Student: What surface does the binder cover on this putative secreted protein from the tick Amblyomma triste?
The target sequence is: MIFTLLTCLCVIATAAGEDTDGDLDWSVLDIHSMVNVRETLVVHQRTHSTKTQYHCQSAKRVDQSAAQVERKDKSETYLYTLRARNDTTEEHKYVQGNVKVTIEKYGKYQNKTRATYKDSKEITFQIYLWKKDDSNSCFVTFVDKSNGRQGCELISTVSTKDKDHQDCKDFFDQHCLGERVTLYQEGCQYN
The starting 64-residue minibinder is: QPETLMEFFYRRQIRFLEKHPGYDDPPIPKPKSILEIFFGDPSGPSDSDDDAEDREYFRRLLER

Backbone model:
């Protein structure tokens, strides 16, 4: 009937250097736009693992020139400090850990990028950048987990955490299905 | 008419929610790593047969 016509038809046919198979009218964005952000990134909301008791989640890239430990032809690796507030008790203590994030190129022209988080060995999470603003201050990511489950995350820089980020928020609300949890709450402290 | 990546991801989300109405991951009382805190426990309902077909289809979609 009427509402099957989502008019998110991107008519931009690009000539070269971009996501340019000629027939793709959508893009998974170059995740370097988010990875190159050096300030803390704040997770505002997500649509996966929504019953978490760990709030105030953030990620910050560790700026060490040797962070690309196993750089090879097609991928690069960064170290991130992930941090959250443990709200399972009244202590509300912050916990953190370091993870390696590998950037992979993929696709016909090897010009599309995604991030892979590696746990101790076996769990992988692939992250795709679906939306960003022009100033690289807000992002919507799509998380694809190795067990087949999926979800989105709405993210901002810490310096803009209190801005509306309307474009990223509208995209998140429109395209990210399922239950959601709000992780940025009053009292959150970010580094 | 080939499906776009966005349409593929959207279809997968819808299919999961149809198969698991009201699903929400249980809390993890003792997470083993910061990654479990951020991305949850990978256990719970999954559709591994459909996931394998979707992963192969997705791989072909990326190669276009």
């Amino acid at each position: 009937m009427i509402f099957t016509l989502l008019t998110c038809l991107c008519v931009i046919a690009t000539a070269a250097g971009e996501d340019t198979d000629g027939d793709l009218d959508w893009s998974v964005l170059d995740i370097h736009s988010m990875v190159n952000v050096r300030e803390t990134l704040v997770v505002h909301q997500r649509t996966h693992s929504t019953k978490t008791q760990y709030h105030c989640q953030s990620a910050k890239r560790v700026d060490q020139s040797a962070a690309q430990v196993e750089r090879k032809d097609k991928s690069e690796t960064y170290l991130y400090t992930l941090r959250a507030r443990n709200d399972t008790t009244e202590e509300h203590k912050y916990v953190q850990g370091n993870v390696k994030v590998t950037i992979e190129k993929y696709g016909k022209y090897q010009n599309k990028t995604r991030a892979t988080y590696k746990d101790s060995k076996e769990i992988t999470f692939q992250i795709y950048l679906w939306k960003k603003d022009d100033s690289n201050s807000c992002f919507v990511t799509f998380v694809d987990k190795s067990n087949g489950r999926q979800g989105c995350e709405l993210i901002s820089t810490v310096s803009t955490k209190d801005k509306d980020h309307q474009d990223c928020k509208d995209f998140f609300d429109q395209h990210c299905l399922g239950e959601r949890v709000t992780l940025y709450q009053e009292g959150c402290q970010y580094n | 008419q080939p499906e776009t990546l966005m349409e593929f991801f959207y279809r997968r989300q819808i299919r999961f929610l149809e198969k698991h109405p009201g699903y929400d991951d249980p809390p993890i009382p003792k997470p083993k790593s910061i990654l479990e805190i951020f991305f949850g426990d990978p256990s719970g309902p999954s559709d591994s047969d459909d996931d394998a077909e979707d992963r192969e289809y997705f791989r072909r979609l990326l190669e276009r």

Tutor: It covers a broad stretch of strands, with neighboring loops and a little helix, mixing hydrophobic and charged side chains. All structures and binding effects here are computed, and none are measured. Each round changes the best design so far and is compared with it.

Student: What happens to binding if we go with F38H?

Tutor: The binder's F38, in helix 2, rests against target Q57, S58, L82 and R83, and its backbone hydrogen-bonds to target R46. Predicted binding gets much weaker. No reliable bound position emerges, so I can only infer that histidine is too small or polar for this spot.

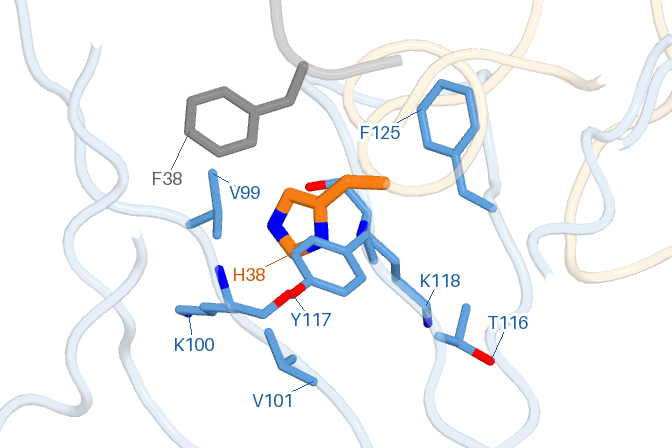
F38H laid onto the earlier design's pose near target V99, Y117 and F125, with the old side chain gray, the new one orange and target residues blue. In every panel, a dashed line is a polar contact in that particular model; the text goes by what most predictions agree on, which may be fewer bonds.

Student: What's the binding verdict on F38N, replacing that same ring beside target L82?

Tutor: Strongly unfavorable in the prediction, again without a trustworthy pose. Asparagine probably offers too little nonpolar surface, and burying its amide is costly without hydrogen-bond partners.

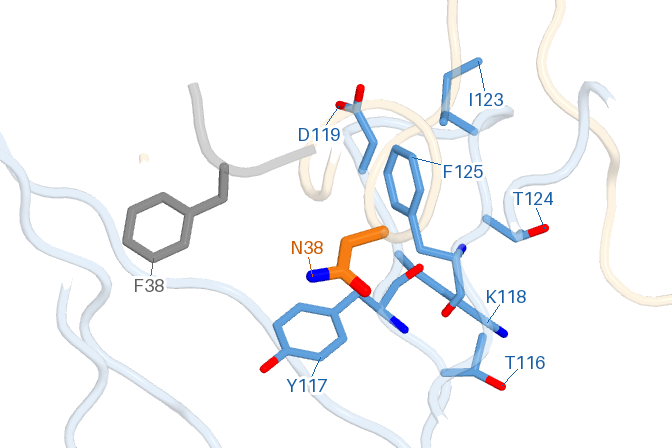
F38N laid onto the earlier design's pose, near target Y117, D119 and F125.

Student: Good or bad for binding: F38T+P42H?

Tutor: Besides F38, this replaces the binder's loop residue P42, which touches target I123 and N147 and makes a backbone hydrogen bond to N147. The prediction is very bad, and the binder's placement is uncertain. The changes can't be separated, though the result fits a need for phenylalanine at 38. We keep the starting design.

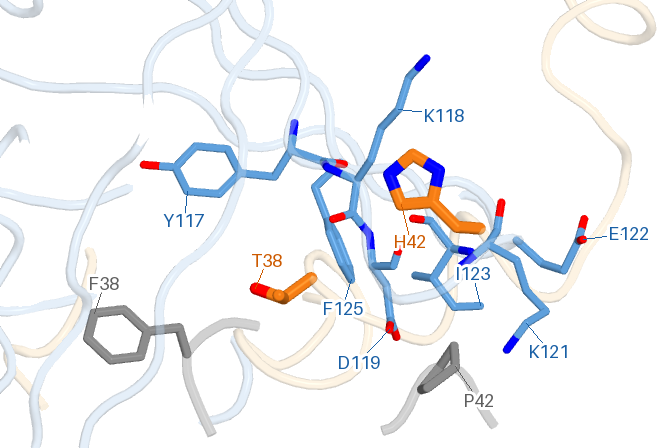
F38T+P42H laid onto the earlier design's pose, near target Y117, I123 and F125.

Student: What happens if we go with D24E?

Tutor: The binder's D24 sits in a loop, hydrogen-bonding to target T50, including its backbone. Predicted binding improves, so we keep E24. Its own contacts don't explain why, since it lies near the like-charged target E179. The gain may come from nearby adjustments: binder D25 trades a hydrogen bond with target S49 for one with T50, while binder R12 and I37 gain bonds to target Q150 and R46. Binder P27 loosens from target K51.

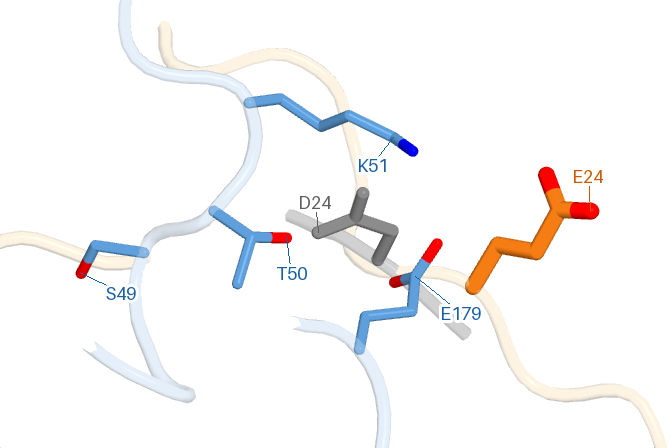
D24E with target S49, T50, K51 and E179.

Student: What's the verdict on P27Y?

Tutor: That loop proline now only grazes target K51. The prediction is favorable: stronger binding. Tyrosine lies against target K51 and Q53, and its broad ring probably covers their methylene groups better than proline could. Y27 joins E24 in the best design so far.

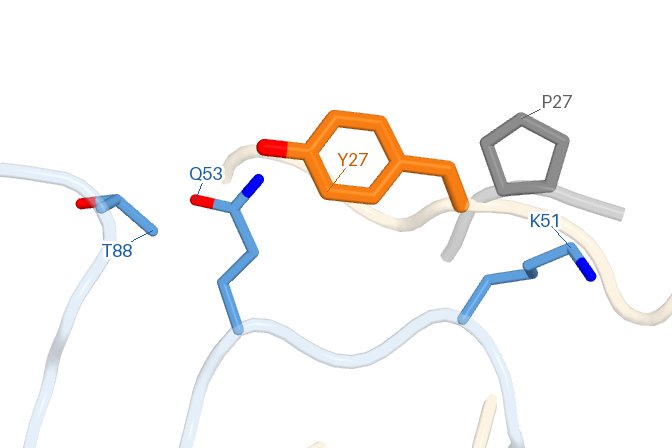
P27Y with target K51, Q53 and T88.

Student: Good or bad: I14K?

Tutor: The binder's I14, in helix 1, just brushes target L177. The change is predicted to be neither good nor bad, and isn't adopted here. Lysine brushes L177 too, suggesting that this position is exposed enough to accept a charge.

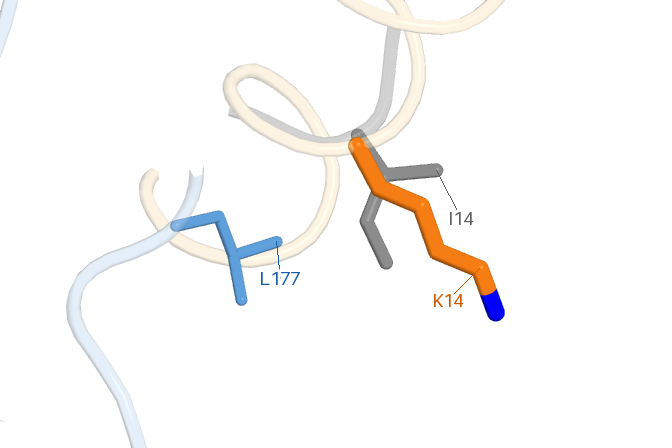
I14K beside target L177.

Student: What happens if we go with Y10A?

Tutor: The binder's Y10, also in helix 1, nestles against target W26, H175 and L177. Predicted binding gets weaker. Alanine keeps only a faint touch on L177, and binder Q13 loses its hydrogen bond to the target's H175 backbone. New contacts from binder L5 and I14 apparently can't replace the ring, so Y10 stays.

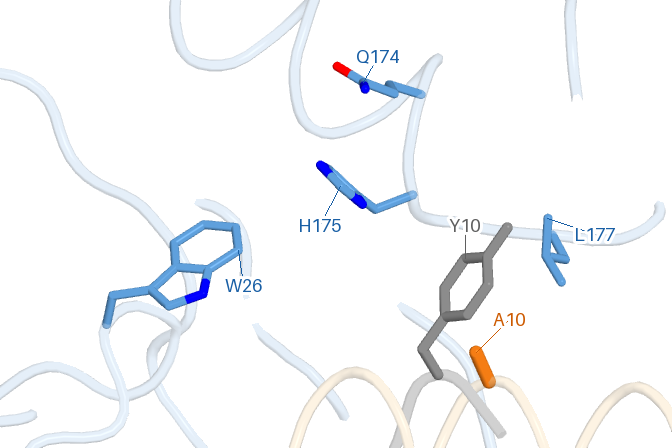
Y10A with target W26, H175 and L177.

Student: What's the verdict on I14K+F58L?

Tutor: Binder I14 has that light contact with target L177, and F58, in helix 3, scarcely reaches target Y128. The pair is favorable, with stronger predicted binding, and both carry forward. K14 still skims L177, while L58 skims target D144. Binder R55 gains a salt bridge with D144 and a hydrogen bond to the target's K145 backbone, and binder R12 settles against target Q150. Since I14K alone was neutral, the difference points to F58L, at least alongside K14. Perhaps the smaller side chain lets R55 approach.

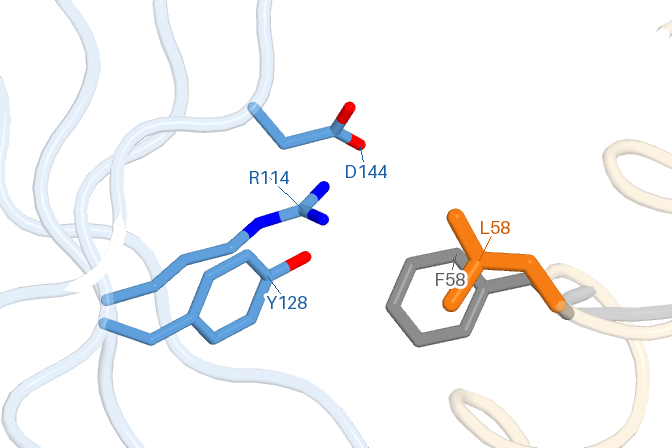
F58L with target R114, Y128 and D144.

Student: Good or bad: D49E+E63R?

Tutor: Both are in the binder's helix 3. D49 has no lasting target contact, and E63 hydrogen-bonds to target K108, backbone to backbone. The prediction is neither good nor bad, so we keep neither. E49 remains out of contact, and R63 makes the same backbone bond, which needs no particular side chain.

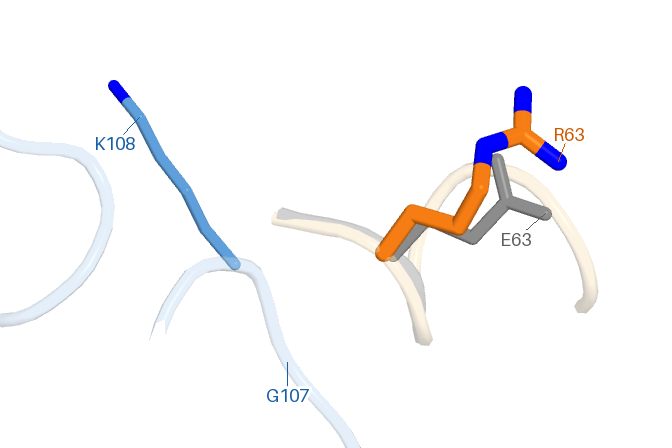
E63R with target G107 and K108.

Student: What happens if we go with I37L?

Tutor: The binder's I37, in helix 2, leans on target Y54, and its backbone hydrogen-bonds to target R46. Predicted binding gets much weaker. Leucine still meets Y54, but the R46 bond disappears. Binder I34 also loses target V95, while binder L35 picks up target K118. Moving the branch one carbon outward may reseat the helix, though these modest shifts don't fully explain so large a drop.

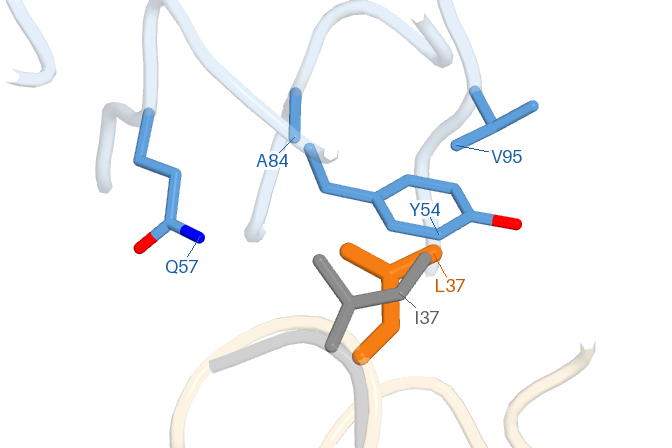
I37L with target Y54, Q57, A84 and V95.

Student: What's the verdict on E24N+P42D?

Tutor: In the best design so far, binder E24 lies against target K51 and forms a salt bridge with it, while binder P42 hardly meets target N147. The prediction is unfavorable: weaker binding. N24 touches K51 and target E179 but has no charge for the bridge, and binder D25 loses a hydrogen bond to target T50. D42 does contact N147. The lost polar bonds are a plausible cause, but removing proline could also loosen the loop.

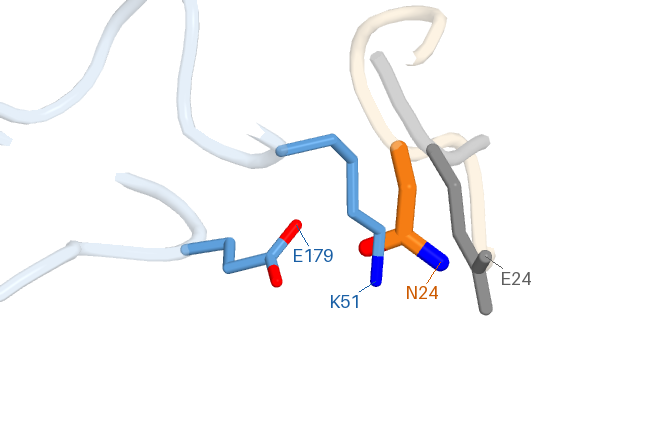
E24N with target K51 and E179.

Student: Good or bad: F9I?

Tutor: The binder's F9, in helix 1, sits among target Y128, W130, F142 and D144. The change is predicted to be very bad. Isoleucine reaches only W130 and F142. Binder L5 loses target Y106, and binder Q13 loses target F142 and its bond to H175, although binder I37 gains a backbone bond to target Q57. A flat ring probably fills this aromatic patch and steadies the helix in a way that a short, branched chain can't.

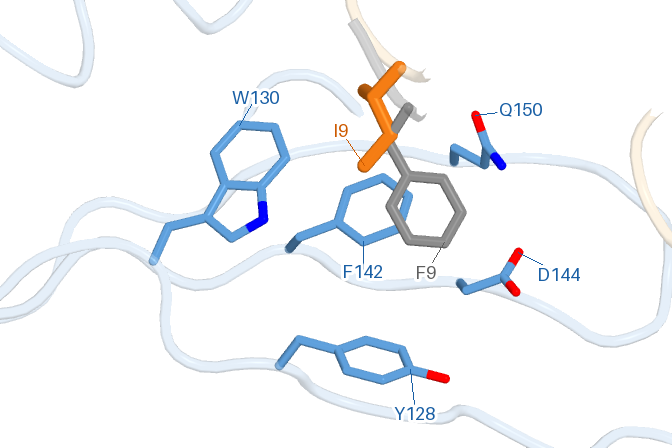
F9I with target Y128, W130, F142 and D144.

Student: What happens if we go with E63R alone, where the binder's backbone bonds to target K108?

Tutor: Nothing really; predicted binding is roughly unchanged, and E63 stays. The backbone bond persists, and binder T4 picks up a contact with the target's D25. Side-chain charge seems to matter little at 63.

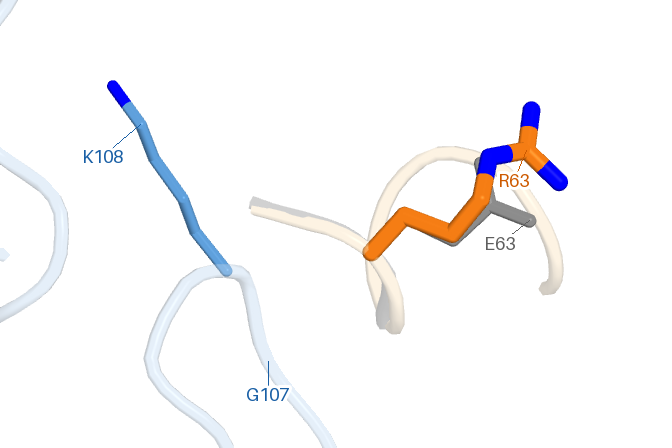
E63R beside target G107 and K108.

Student: What's the verdict on L5A?

Tutor: The binder's L5, early in helix 1, tucks against target V28, Y106 and Y128, with a backbone hydrogen bond to the target's D25. The verdict is unfavorable, with weaker predicted binding. Alanine holds no steady contact, and binder R12 loses its packing against target Q150, though binder I37 gains a bond to target Q57. A methyl group is probably too short to reach this hydrophobic cluster.

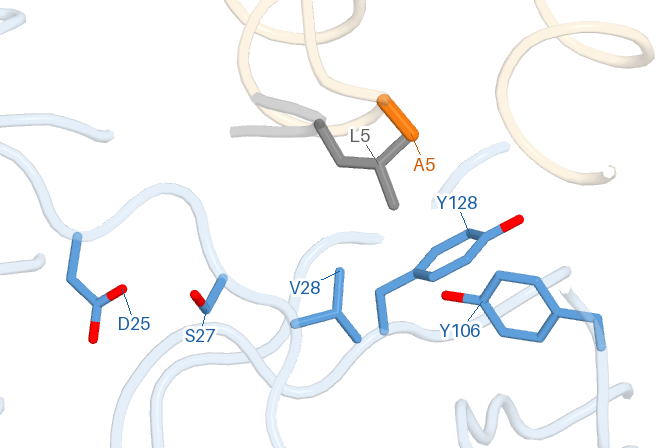
L5A with target D25, V28, Y106 and Y128.

Student: Good or bad: F9I+D25L?

Tutor: Binder F9 occupies the aromatic patch around target W130. The binder's own D25, in a loop, hydrogen-bonds to target S49 and T50 and forms a salt bridge with target R149. The prediction is very bad, with no dependable pose. Leucine can't make those side-chain bonds, but F9I was already very damaging alone, so the share due to D25L is unknown.

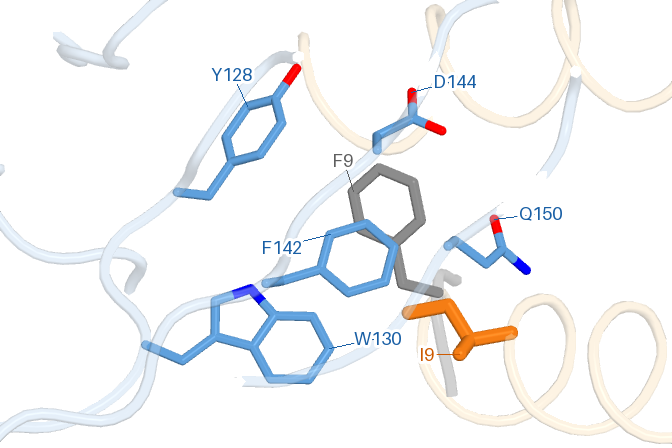
F9I with target Y128, W130 and F142.

Student: What happens if we go with E63H, at the binder's backbone link to target K108?

Tutor: Predicted binding stays about the same, so it isn't adopted. Histidine only brushes target G107 and K108, without the backbone bond. Even that bond therefore seems to contribute little.

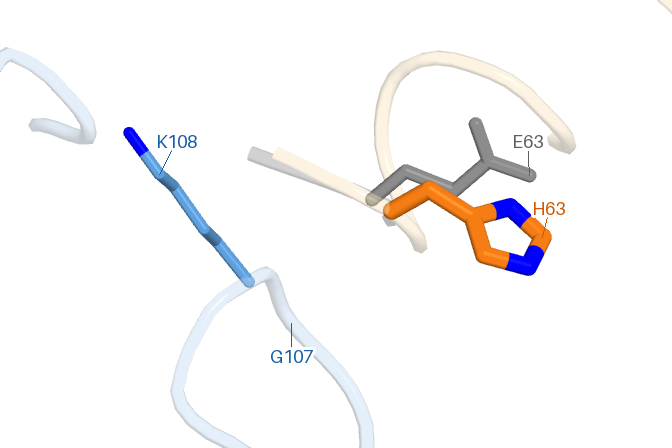
E63H with target G107 and K108.

Student: What's the verdict on Y27F?

Tutor: The binder's Y27 lies against target K51 and Q53. The prediction is indifferent: no real change, and Y27 stays. Phenylalanine keeps both contacts, and binder D41 gains a hydrogen bond to target N147. The ring, rather than its hydroxyl, appears to do the work.

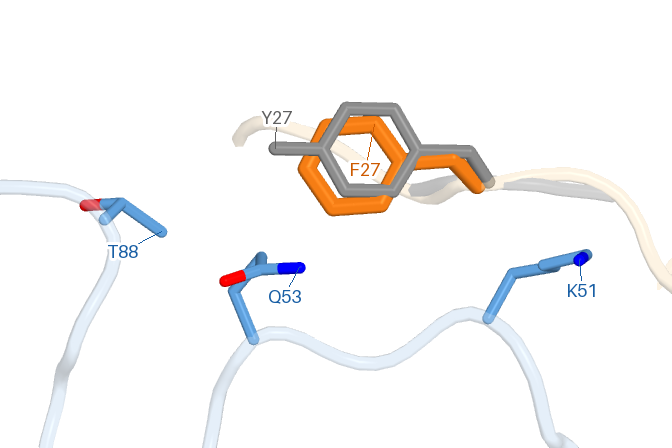
Y27F with target K51, Q53 and T88.

Student: Which design is best overall?

Tutor: The one carrying I14K+D24E+P27Y+F58L. It is predicted to bind far better than the start, with a confidently modelled interface.
Its sequence is: QPETLMEFFYRRQKRFLEKHPGYEDPYIPKPKSILEIFFGDPSGPSDSDDDAEDREYLRRLLER

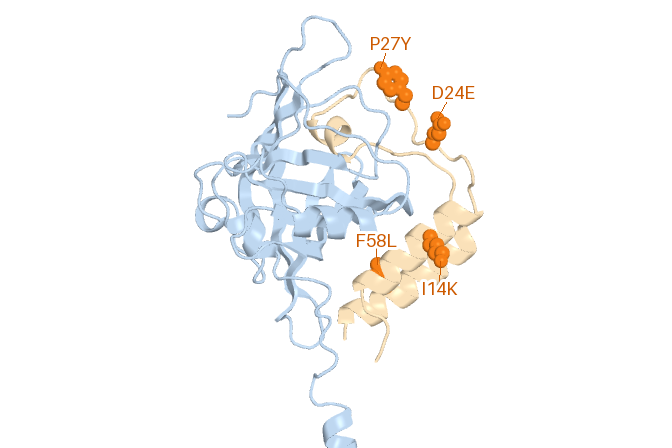
The final complex, with the target pale blue, the binder pale orange and the side chains that differ from the start as orange spheres.

Student: So what does this target want from a binder?

Tutor: The predictions favor well-fitted hydrophobic side chains on two helices. In helix 1, that means phenylalanine at 9 against target Y128, W130 and F142, leucine at 5 by target V28 and Y106, and tyrosine at 10 by target H175 and L177. In helix 2, it means isoleucine at 37 on target Y54 and phenylalanine at 38 by target L82. Binder I34, L35 and F39 extend that face, though they weren't varied.

In the loop between those helices, the predictions favor an aromatic ring at 27 and glutamate at 24, both by target K51. The binder's D25 pairs with target R149, but wasn't changed alone. Leucine at 58 is favored, perhaps by letting binder R55 reach target D144. Binder positions 14, 49 and 63 tolerate the changes tried.

The predictions argue against shrinking 5, 9 or 10, putting a polar residue at 38, and assuming that leucine can stand in for isoleucine at 37.